# A minibinder against a histidine-bearing loop of a DUF427 protein

A histidine sits between an asparagine and a glutamate on a loop of our target, a DUF427 domain-containing protein from an unclassified Novosphingobium. Its ring can both pack against a partner and form hydrogen bonds. Facing it is a helical minibinder of 68 residues.

Target: MRSSGFLTRPEYRIDLVPLPVVVQARTPSRLIAATRHALRLDEQNHEPVVYFPSASVDLTALVPMPGRTTHCPYKGDARYWALSEAPDVPVAWSYPQVYPEVAGIAGMIAFYAERIAVSL

Starting binder: MSRYEQVYELVSGEIRSRGDFRLFRRLLALNESGDPEAFDRLFDLIKRAARNPRKRRAALSILARARP

Modelled complex:
């Protein structure tokens, strides 16, 4: 992994908050994920992001985008997924390996709110 | 319309300094391509340089939407 951004900015705020309620991710036609074990990630200057355990996600609805990778100095390298019916448009991401400060989201999946409705 | 196109439309006319406008365009493009270090710099630039408070708040809200 590249060096952690927390080494140079230890004051950077990311908080992980367990959500012990049913949380769902949906398209108009499909339930993509449902769990009682989601985490809310609160990051400075960002709206909260809900992360789903990978086991709670219906991977038959998604296709990986293996050529798409981005780097966050605080979370790691992101991998992306599209809906299987629209394989060129990313709808989800995951960080397979993360820095210790965000260990709880390793391998979990989050969704773009513009494309996937997340509800509590 | 992408969130980055929306931000451009809201605040491009609100940034008066030529230097700030060039930086805005560069940071917007870097952010759009997924460079997360550009996000905080773009956020801060809009906060200090976009003069219209309603358009500034709207642009910052759009940028902050759920993302990696």
């Amino acid at each position: 992994m590249r060096s952690s951004g927390f080494l140079t900015r230890p004051e950077y705020r990311i908080d992980l908050v367990p959500l012990p309620v049913v949380v769902q991710a949906r398209t108009p036609s499909r339930l993509i994920a449902a769990t009682r074990h989601a985490l809310r990630l609160d990051e400075q200057n960002h709206e909260p992001v809900v992360y789903f355990p990978s086991a709670s996600v219906d991977l038959t609805a998604l296709v990986p985008m293996p050529g798409r990778t981005t780097h966050c100095p605080y979370k790691g390298d992101a991998r992306y997924w599209a809906l299987s019916e629209a394989p060129d448009v990313p709808v989800a991401w995951s960080y397979p390996q993360v820095y210790p400060e965000v260990a709880g989201i390793a391998g979990m999946i989050a969704f773009y709110a513009e494309r996937i409705a997340v509800s509590l | 319309m992408s969130r980055y196109e929306q931000v451009y439309e809201l605040v491009s006319g609100e940034i008066r300094s030529r230097g700030d406008f060039r930086l805005f365009r560069r940071l917007l493009a870097l952010n759009e391509s997924g460079d997360p270090e550009a996000f905080d710099r773009l956020f801060d630039l809009i906060k200090r340089a976009a003069r219209n408070p309603r358009k500034r708040r709207a642009a910052l809200s759009i940028l902050a939407r759920a993302r990696p």

Every structure and verdict here comes from computer modelling, and none from an experiment.

That histidine is the target's His46, and the binder's Phe39, Ala64 and Arg67 start out resting against it. Next door, target Asn45 meets binder Phe39, Asp40 and Phe43, while target Glu47 makes a backbone hydrogen bond with binder Ala64. Salt bridges join binder Asp40 to target Arg9, and binder Arg3 and Arg65 to target Glu114. Binder Pro36 lies on target Pro73, and binder Pro68 on the target's Tyr80, Trp93 and Tyr112.

All mutations are in the binder. Each mutant is compared with the parent sequence, meaning the best design so far, and replaces it only if it does better.

## Helix 3 and the supporting helices

What happens if we change phenylalanine 39 to valine and phenylalanine 43 to tyrosine, both in helix 3?

Prediction: binding stays about the same, so the parent sequence stands. The short valine loses hold of target Asn45 and His46, while tyrosine keeps a ring against Asn45. Binder Asp40 loses its polar links, and binder Ser33 gains a backbone hydrogen bond to target Arg68. The changes may offset one another.

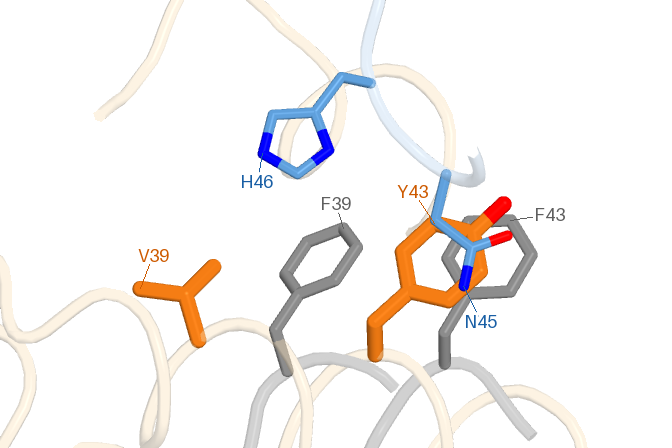
Phenylalanine 39 to valine and phenylalanine 43 to tyrosine by target Asn45 and His46, with old side chains gray, new ones orange and target residues blue. Throughout, dashed lines are the polar contacts of just the one model drawn; the text follows the consensus of the predictions, so the two can differ.

Does glutamate 5 to aspartate, in helix 1, matter?

Prediction: it makes little difference to binding. The charge is conserved, and neither side chain has a lasting contact with the target.

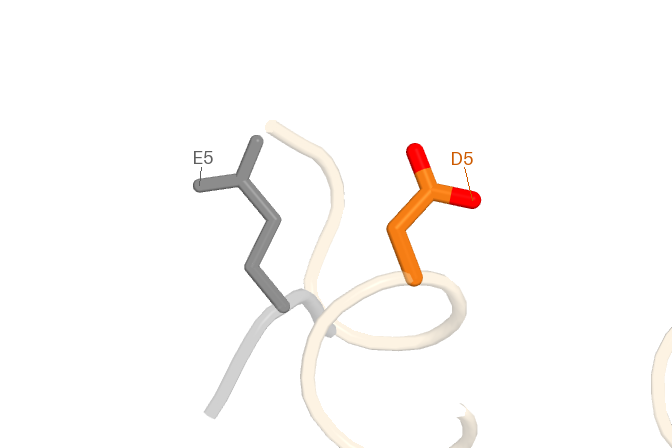
Glutamate 5 to aspartate, with no target residue near enough to draw.

What about serine 33 to arginine, in helix 2, with phenylalanine 39 to histidine?

Prediction: the pair improves binding, and both mutations enter the parent sequence. Like phenylalanine, His39 packs on target His46, but it also hydrogen-bonds to that residue and to the backbone of Asn45. A polar ring plausibly suits this polar loop. Ser33 grazed target Thr70, whereas Arg33 has no regular partner, and binder Pro36 gains backbone hydrogen bonds to target Arg9 and Tyr74. Neither mutation is tested alone, so neither can claim the gain.

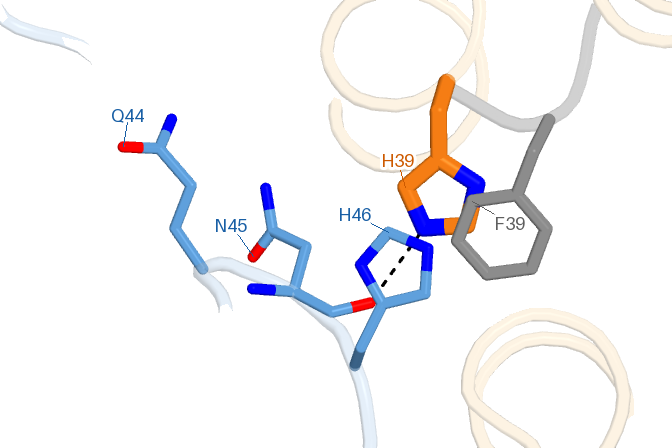
Phenylalanine 39 to histidine beside target Gln44, Asn45 and His46.

## Helices 3 and 4 along the target's loop

Suppose we change aspartate 40 to glutamate, alanine 64 to methionine in helix 4, and alanine 66 to glycine in the tail. What follows?

Prediction: the mutant impairs binding. Glu40 keeps hydrogen bonds to target Gln44 and Asn45 but gives up the salt bridge to Arg9, which binder Glu37 takes over. Met64 spreads from target His46 onto Glu47, and position 66 still only skims the surface. Binder Pro36 loses its backbone hydrogen bonds. Longer side chains may disturb the fit, though the cause is not isolated.

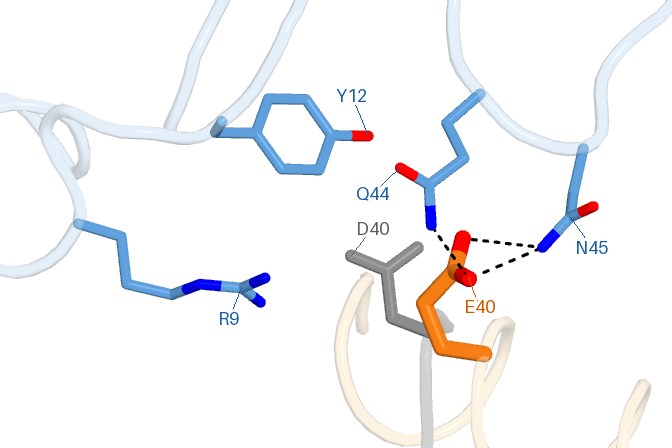
Aspartate 40 to glutamate with target Arg9, Tyr12, Gln44 and Asn45.

How does the binder fare with phenylalanine 21 to methionine, phenylalanine 43 to histidine and alanine 64 to glycine?

Prediction: binding is greatly impaired. Gly64 retains the backbone bond to target Glu47 but has no methyl group to lay on His46, and glycine also tends to loosen helices. His43 stays on target Asn45 and adds a hydrogen bond. Position 21, in helix 2, is out of contact either way, but could affect the binder's fold.

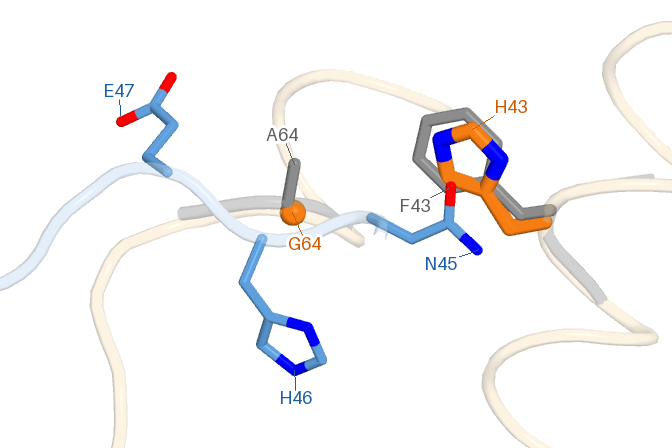
Alanine 64 to glycine and phenylalanine 43 to histidine against target Asn45, His46 and Glu47.

And alanine 64 to leucine, with arginine 67 to glutamate in the tail?

Prediction: this pair severely impairs binding. Leu64 packs on target Asn45 instead of His46. Arg67 only brushed the target in this parent sequence, while Glu67 settles on target Tyr112, close to the like charge of Glu114. Bulk, repulsion or both could be responsible.

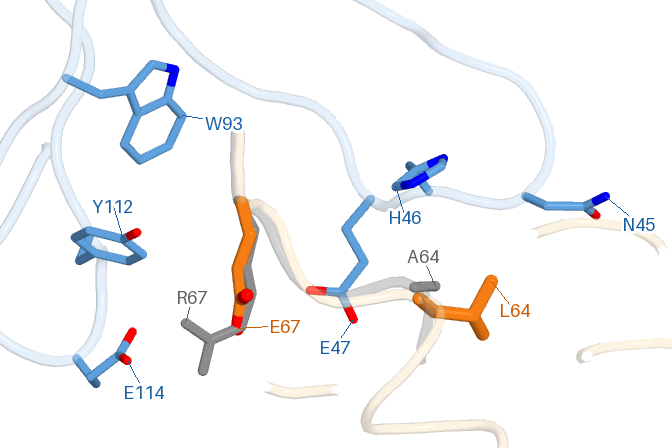
Alanine 64 to leucine and arginine 67 to glutamate among target Asn45, His46, Glu47, Trp93, Tyr112 and Glu114.

What does glutamate 37 to aspartate do in helix 3?

Prediction: binding is essentially unchanged. Glu37 leaned on target Arg9, and Asp37 forms a salt bridge with it, but binder Pro36 loses its backbone bond to the same arginine. That looks like an even trade.

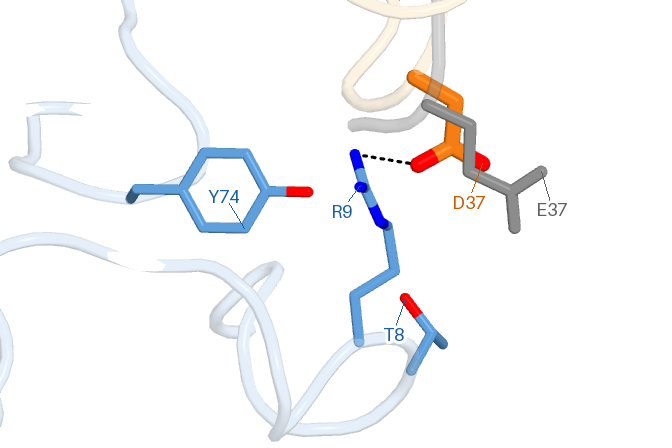
Glutamate 37 to aspartate near target Thr8, Arg9 and Tyr74.

What if the only mutation is alanine 64 to threonine?

Prediction: it impairs binding. Threonine keeps the contacts with target His46 and Glu47 and even reaches Asn45, so no lost contact explains the result. Its branched side chain, less suited to a helix, probably fits poorly where the two backbones meet.

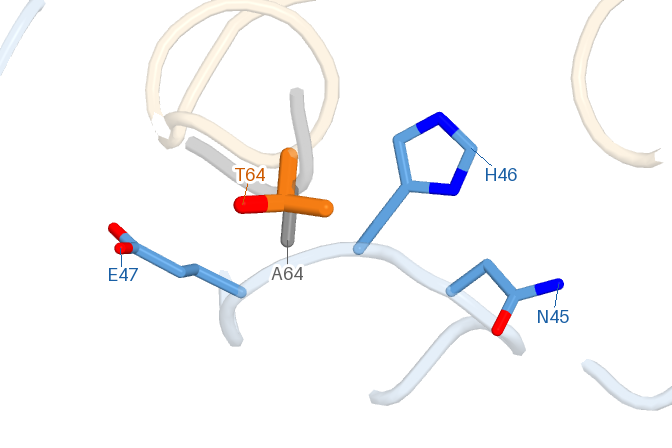
Alanine 64 to threonine beside target Asn45, His46 and Glu47.

How about phenylalanine 43 to histidine by itself?

Prediction: binding neither improves nor suffers appreciably. Either ring packs on target Asn45, and binder Arg3 picks up a salt bridge to target Glu114. The earlier triple mutant's loss therefore more likely involves Gly64 or Met21.

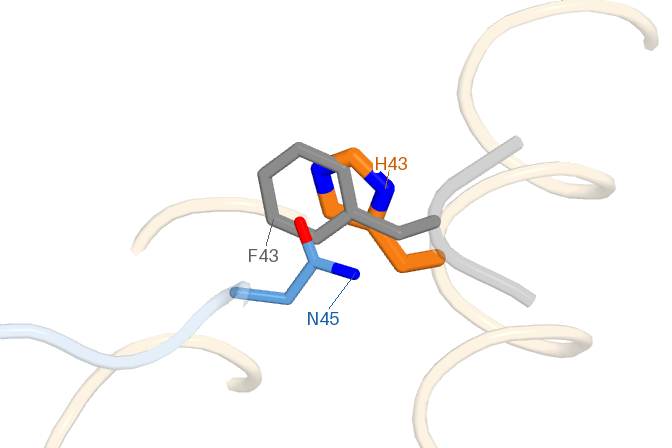
Phenylalanine 43 to histidine next to target Asn45.

## The Pro73 patch and the binder's first two helices

What comes of proline 36 to histidine, in helix 3?

Prediction: binding improves, and His36 joins the parent sequence. Proline lay on target Pro73 and Tyr74, with backbone bonds to Arg9 and Tyr74. Histidine gives up those bonds and packs on Cys72 and Pro73, where its flat ring may fit better. Binder Glu37 now bonds to target Arg9 and Tyr74, and binder Arg3 to Glu114, although binder His39 loses its hydrogen bond to His46.

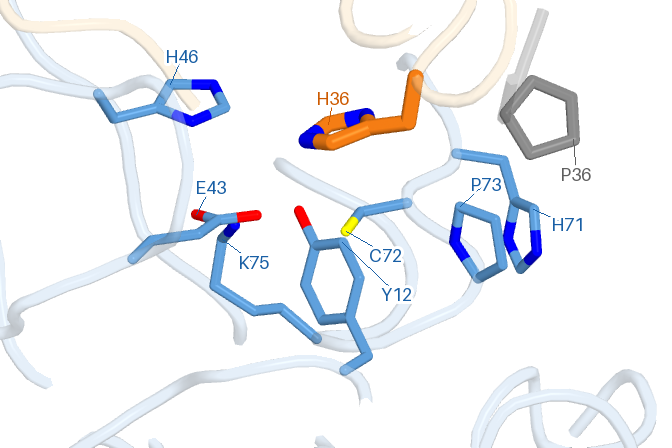
Proline 36 to histidine, the old binder laid onto the new pose, with target residues including His71, Cys72 and Pro73.

Now take arginine 26 to glutamate in helix 2, histidine 36 to proline, and alanine 66 to serine. What should we expect?

Prediction: a large loss of binding. Pro36 trades target Cys72 for Tyr74, and binder Glu37 loses its salt bridge to target Arg9. Position 26 stays out of contact, and Ser66, like alanine, lightly touches the surface around target Trp93. Undoing the previous gain probably explains part of the loss.

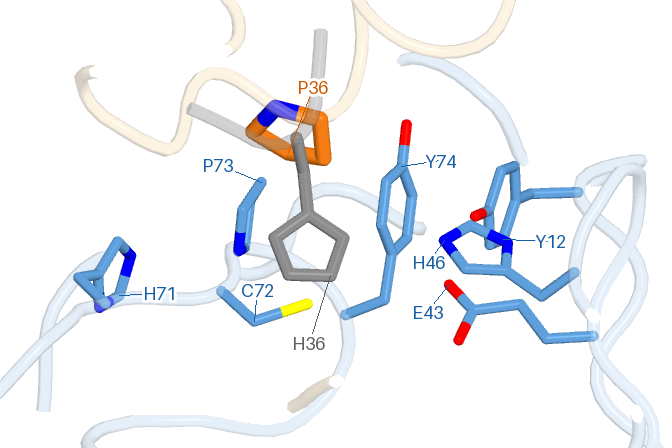
Histidine 36 to proline with target residues including Cys72, Pro73 and Tyr74.

What of tyrosine 4 to phenylalanine and glutamate 5 to aspartate, in helix 1, plus arginine 26 to glutamate?

Prediction: together they improve binding, and all three are carried forward. None of these positions holds the target before or after, and binder Glu37 and Asp40 actually shed some polar links. The contacts do not explain this gain; an effect on the binder's own fold or charge is possible.

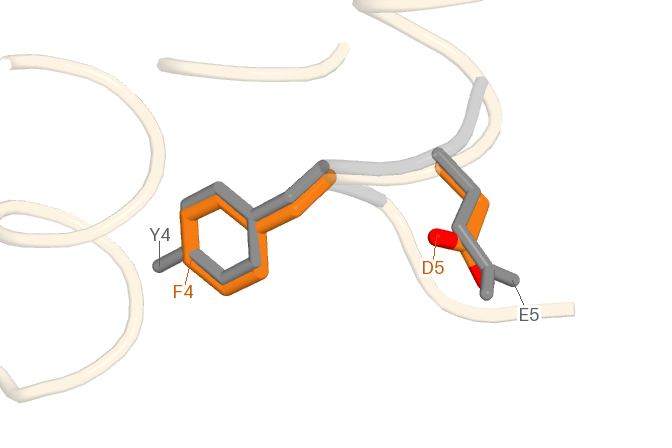
Tyrosine 4 to phenylalanine and glutamate 5 to aspartate, with no target residue close enough to show.

## Helix 4, the tail and the Glu114 edge

Where do alanine 64 to leucine, alanine 66 to threonine and arginine 67 to leucine take us?

Prediction: binding is heavily impaired. Leu64 spreads over target Asn45, His46 and Glu47, but Thr66 loses alanine's light contacts and Leu67 only grazes His46, where arginine packed. Binder His39 also comes off target His46, and binder Pro68 off Tyr112. Added bulk may be levering the binder away.

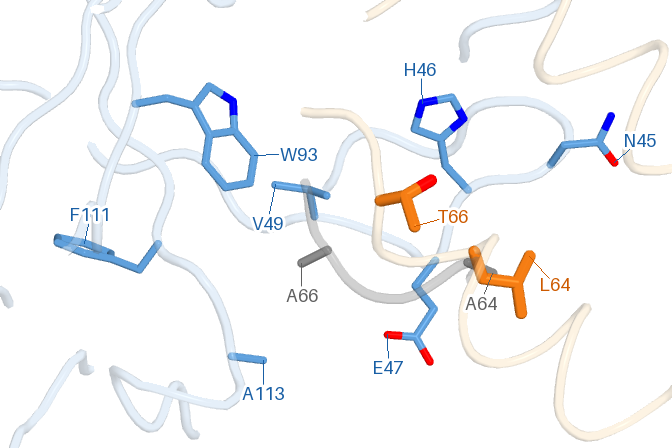
Alanine 64 to leucine and alanine 66 to threonine with target residues including His46, Glu47 and Trp93.

Does anything shift with alanine 50 to valine, in a loop, and serine 61 to arginine, in helix 4?

Prediction: binding holds roughly level. Position 50 has no stable partner. Arg61, like serine, merely brushes target Glu47, forming no salt bridge despite their opposite charges.

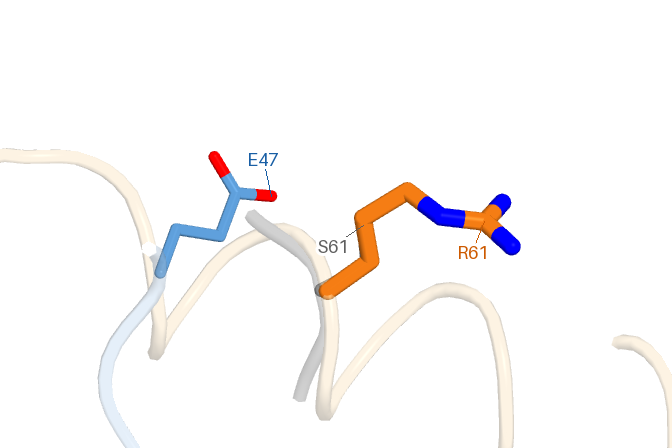
Serine 61 to arginine near target Glu47.

What about arginine 3 to glutamine, in helix 1?

Prediction: this mutation impairs binding. Arg3 forms a salt bridge with target Glu114, whereas neutral glutamine finds no lasting contact. Since this is the only mutation, the charge pair is the likely reason.

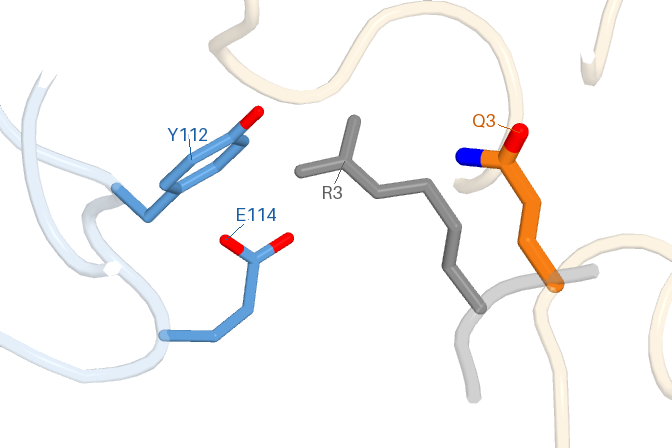
Arginine 3 to glutamine with target Tyr112 and Glu114.

And if serine 2 to asparagine, near the N-terminus, accompanies serine 61 to arginine?

Prediction: there is no clear change in binding. Neither residue at position 2 engages the target, and Arg61 again only grazes target Glu47.

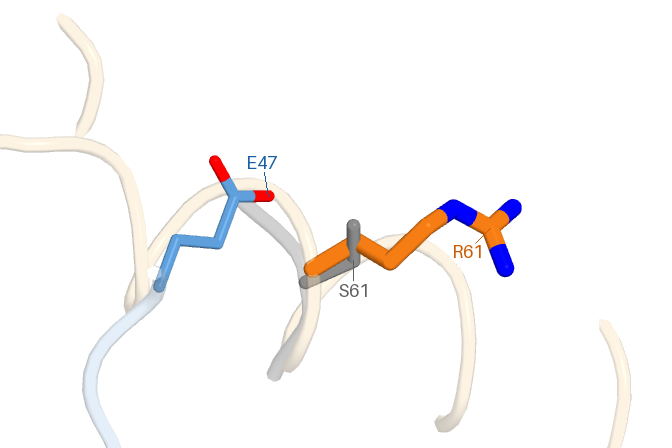
Serine 61 to arginine alongside target Glu47.

What happens with histidine 36 to serine, arginine 65 to tyrosine and proline 68 to leucine?

Prediction: the mutant drastically impairs binding. In the parent sequence, His36 packs on target Cys72 and Pro73 and hydrogen-bonds to the His71 backbone, Arg65 pairs with Glu114, and Pro68 rests on the aromatic patch. The mutant cannot be placed reliably on the target, so its contacts are unknown and the blame cannot be divided.

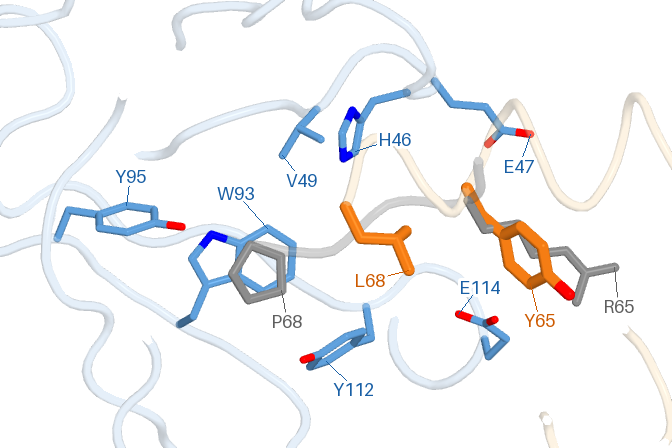
Proline 68 to leucine and arginine 65 to tyrosine, laid onto the earlier design's pose, with target residues including Trp93, Tyr112 and Glu114.

## What this target wants

The best design carries Phe4, Asp5, Glu26, Arg33, His36 and His39. It is predicted to bind far better than the starting binder, with a confidently modelled interface.

Final binder: MSRFDQVYELVSGEIRSRGDFRLFRELLALNERGDHEAHDRLFDLIKRAARNPRKRRAALSILARARP

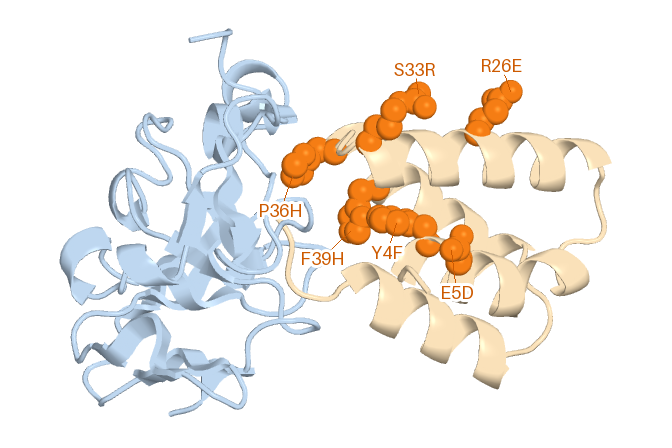
The final complex, target pale blue and binder pale orange, with side chains that differ from the start as orange spheres.

The predictions favor histidine at binder position 36, against target Cys72 and Pro73. Along the target's Asn45–Glu47 loop, the best design uses a polar ring at 39, though its benefit is not isolated, and aspartate at 40, which also pairs with Arg9. At 43, phenylalanine or histidine serves, and tyrosine seems tolerated.

They favor alanine at 64, small enough to sit on target His46 while the backbone bonds to Glu47. Every replacement tried there comes with weaker predicted binding, although only threonine is tested alone.

Target Glu114 appears to want positive partners, most clearly binder Arg3, with Arg65 alongside. Binder Ala66, Arg67 and Pro68 are best kept too, with the proline on target Tyr80, Trp93 and Tyr112, though evidence for the tail comes only from combined mutations. The predictions argue against bulk, branching or glycine at 64, an acid at 67, and losing the charge at 3.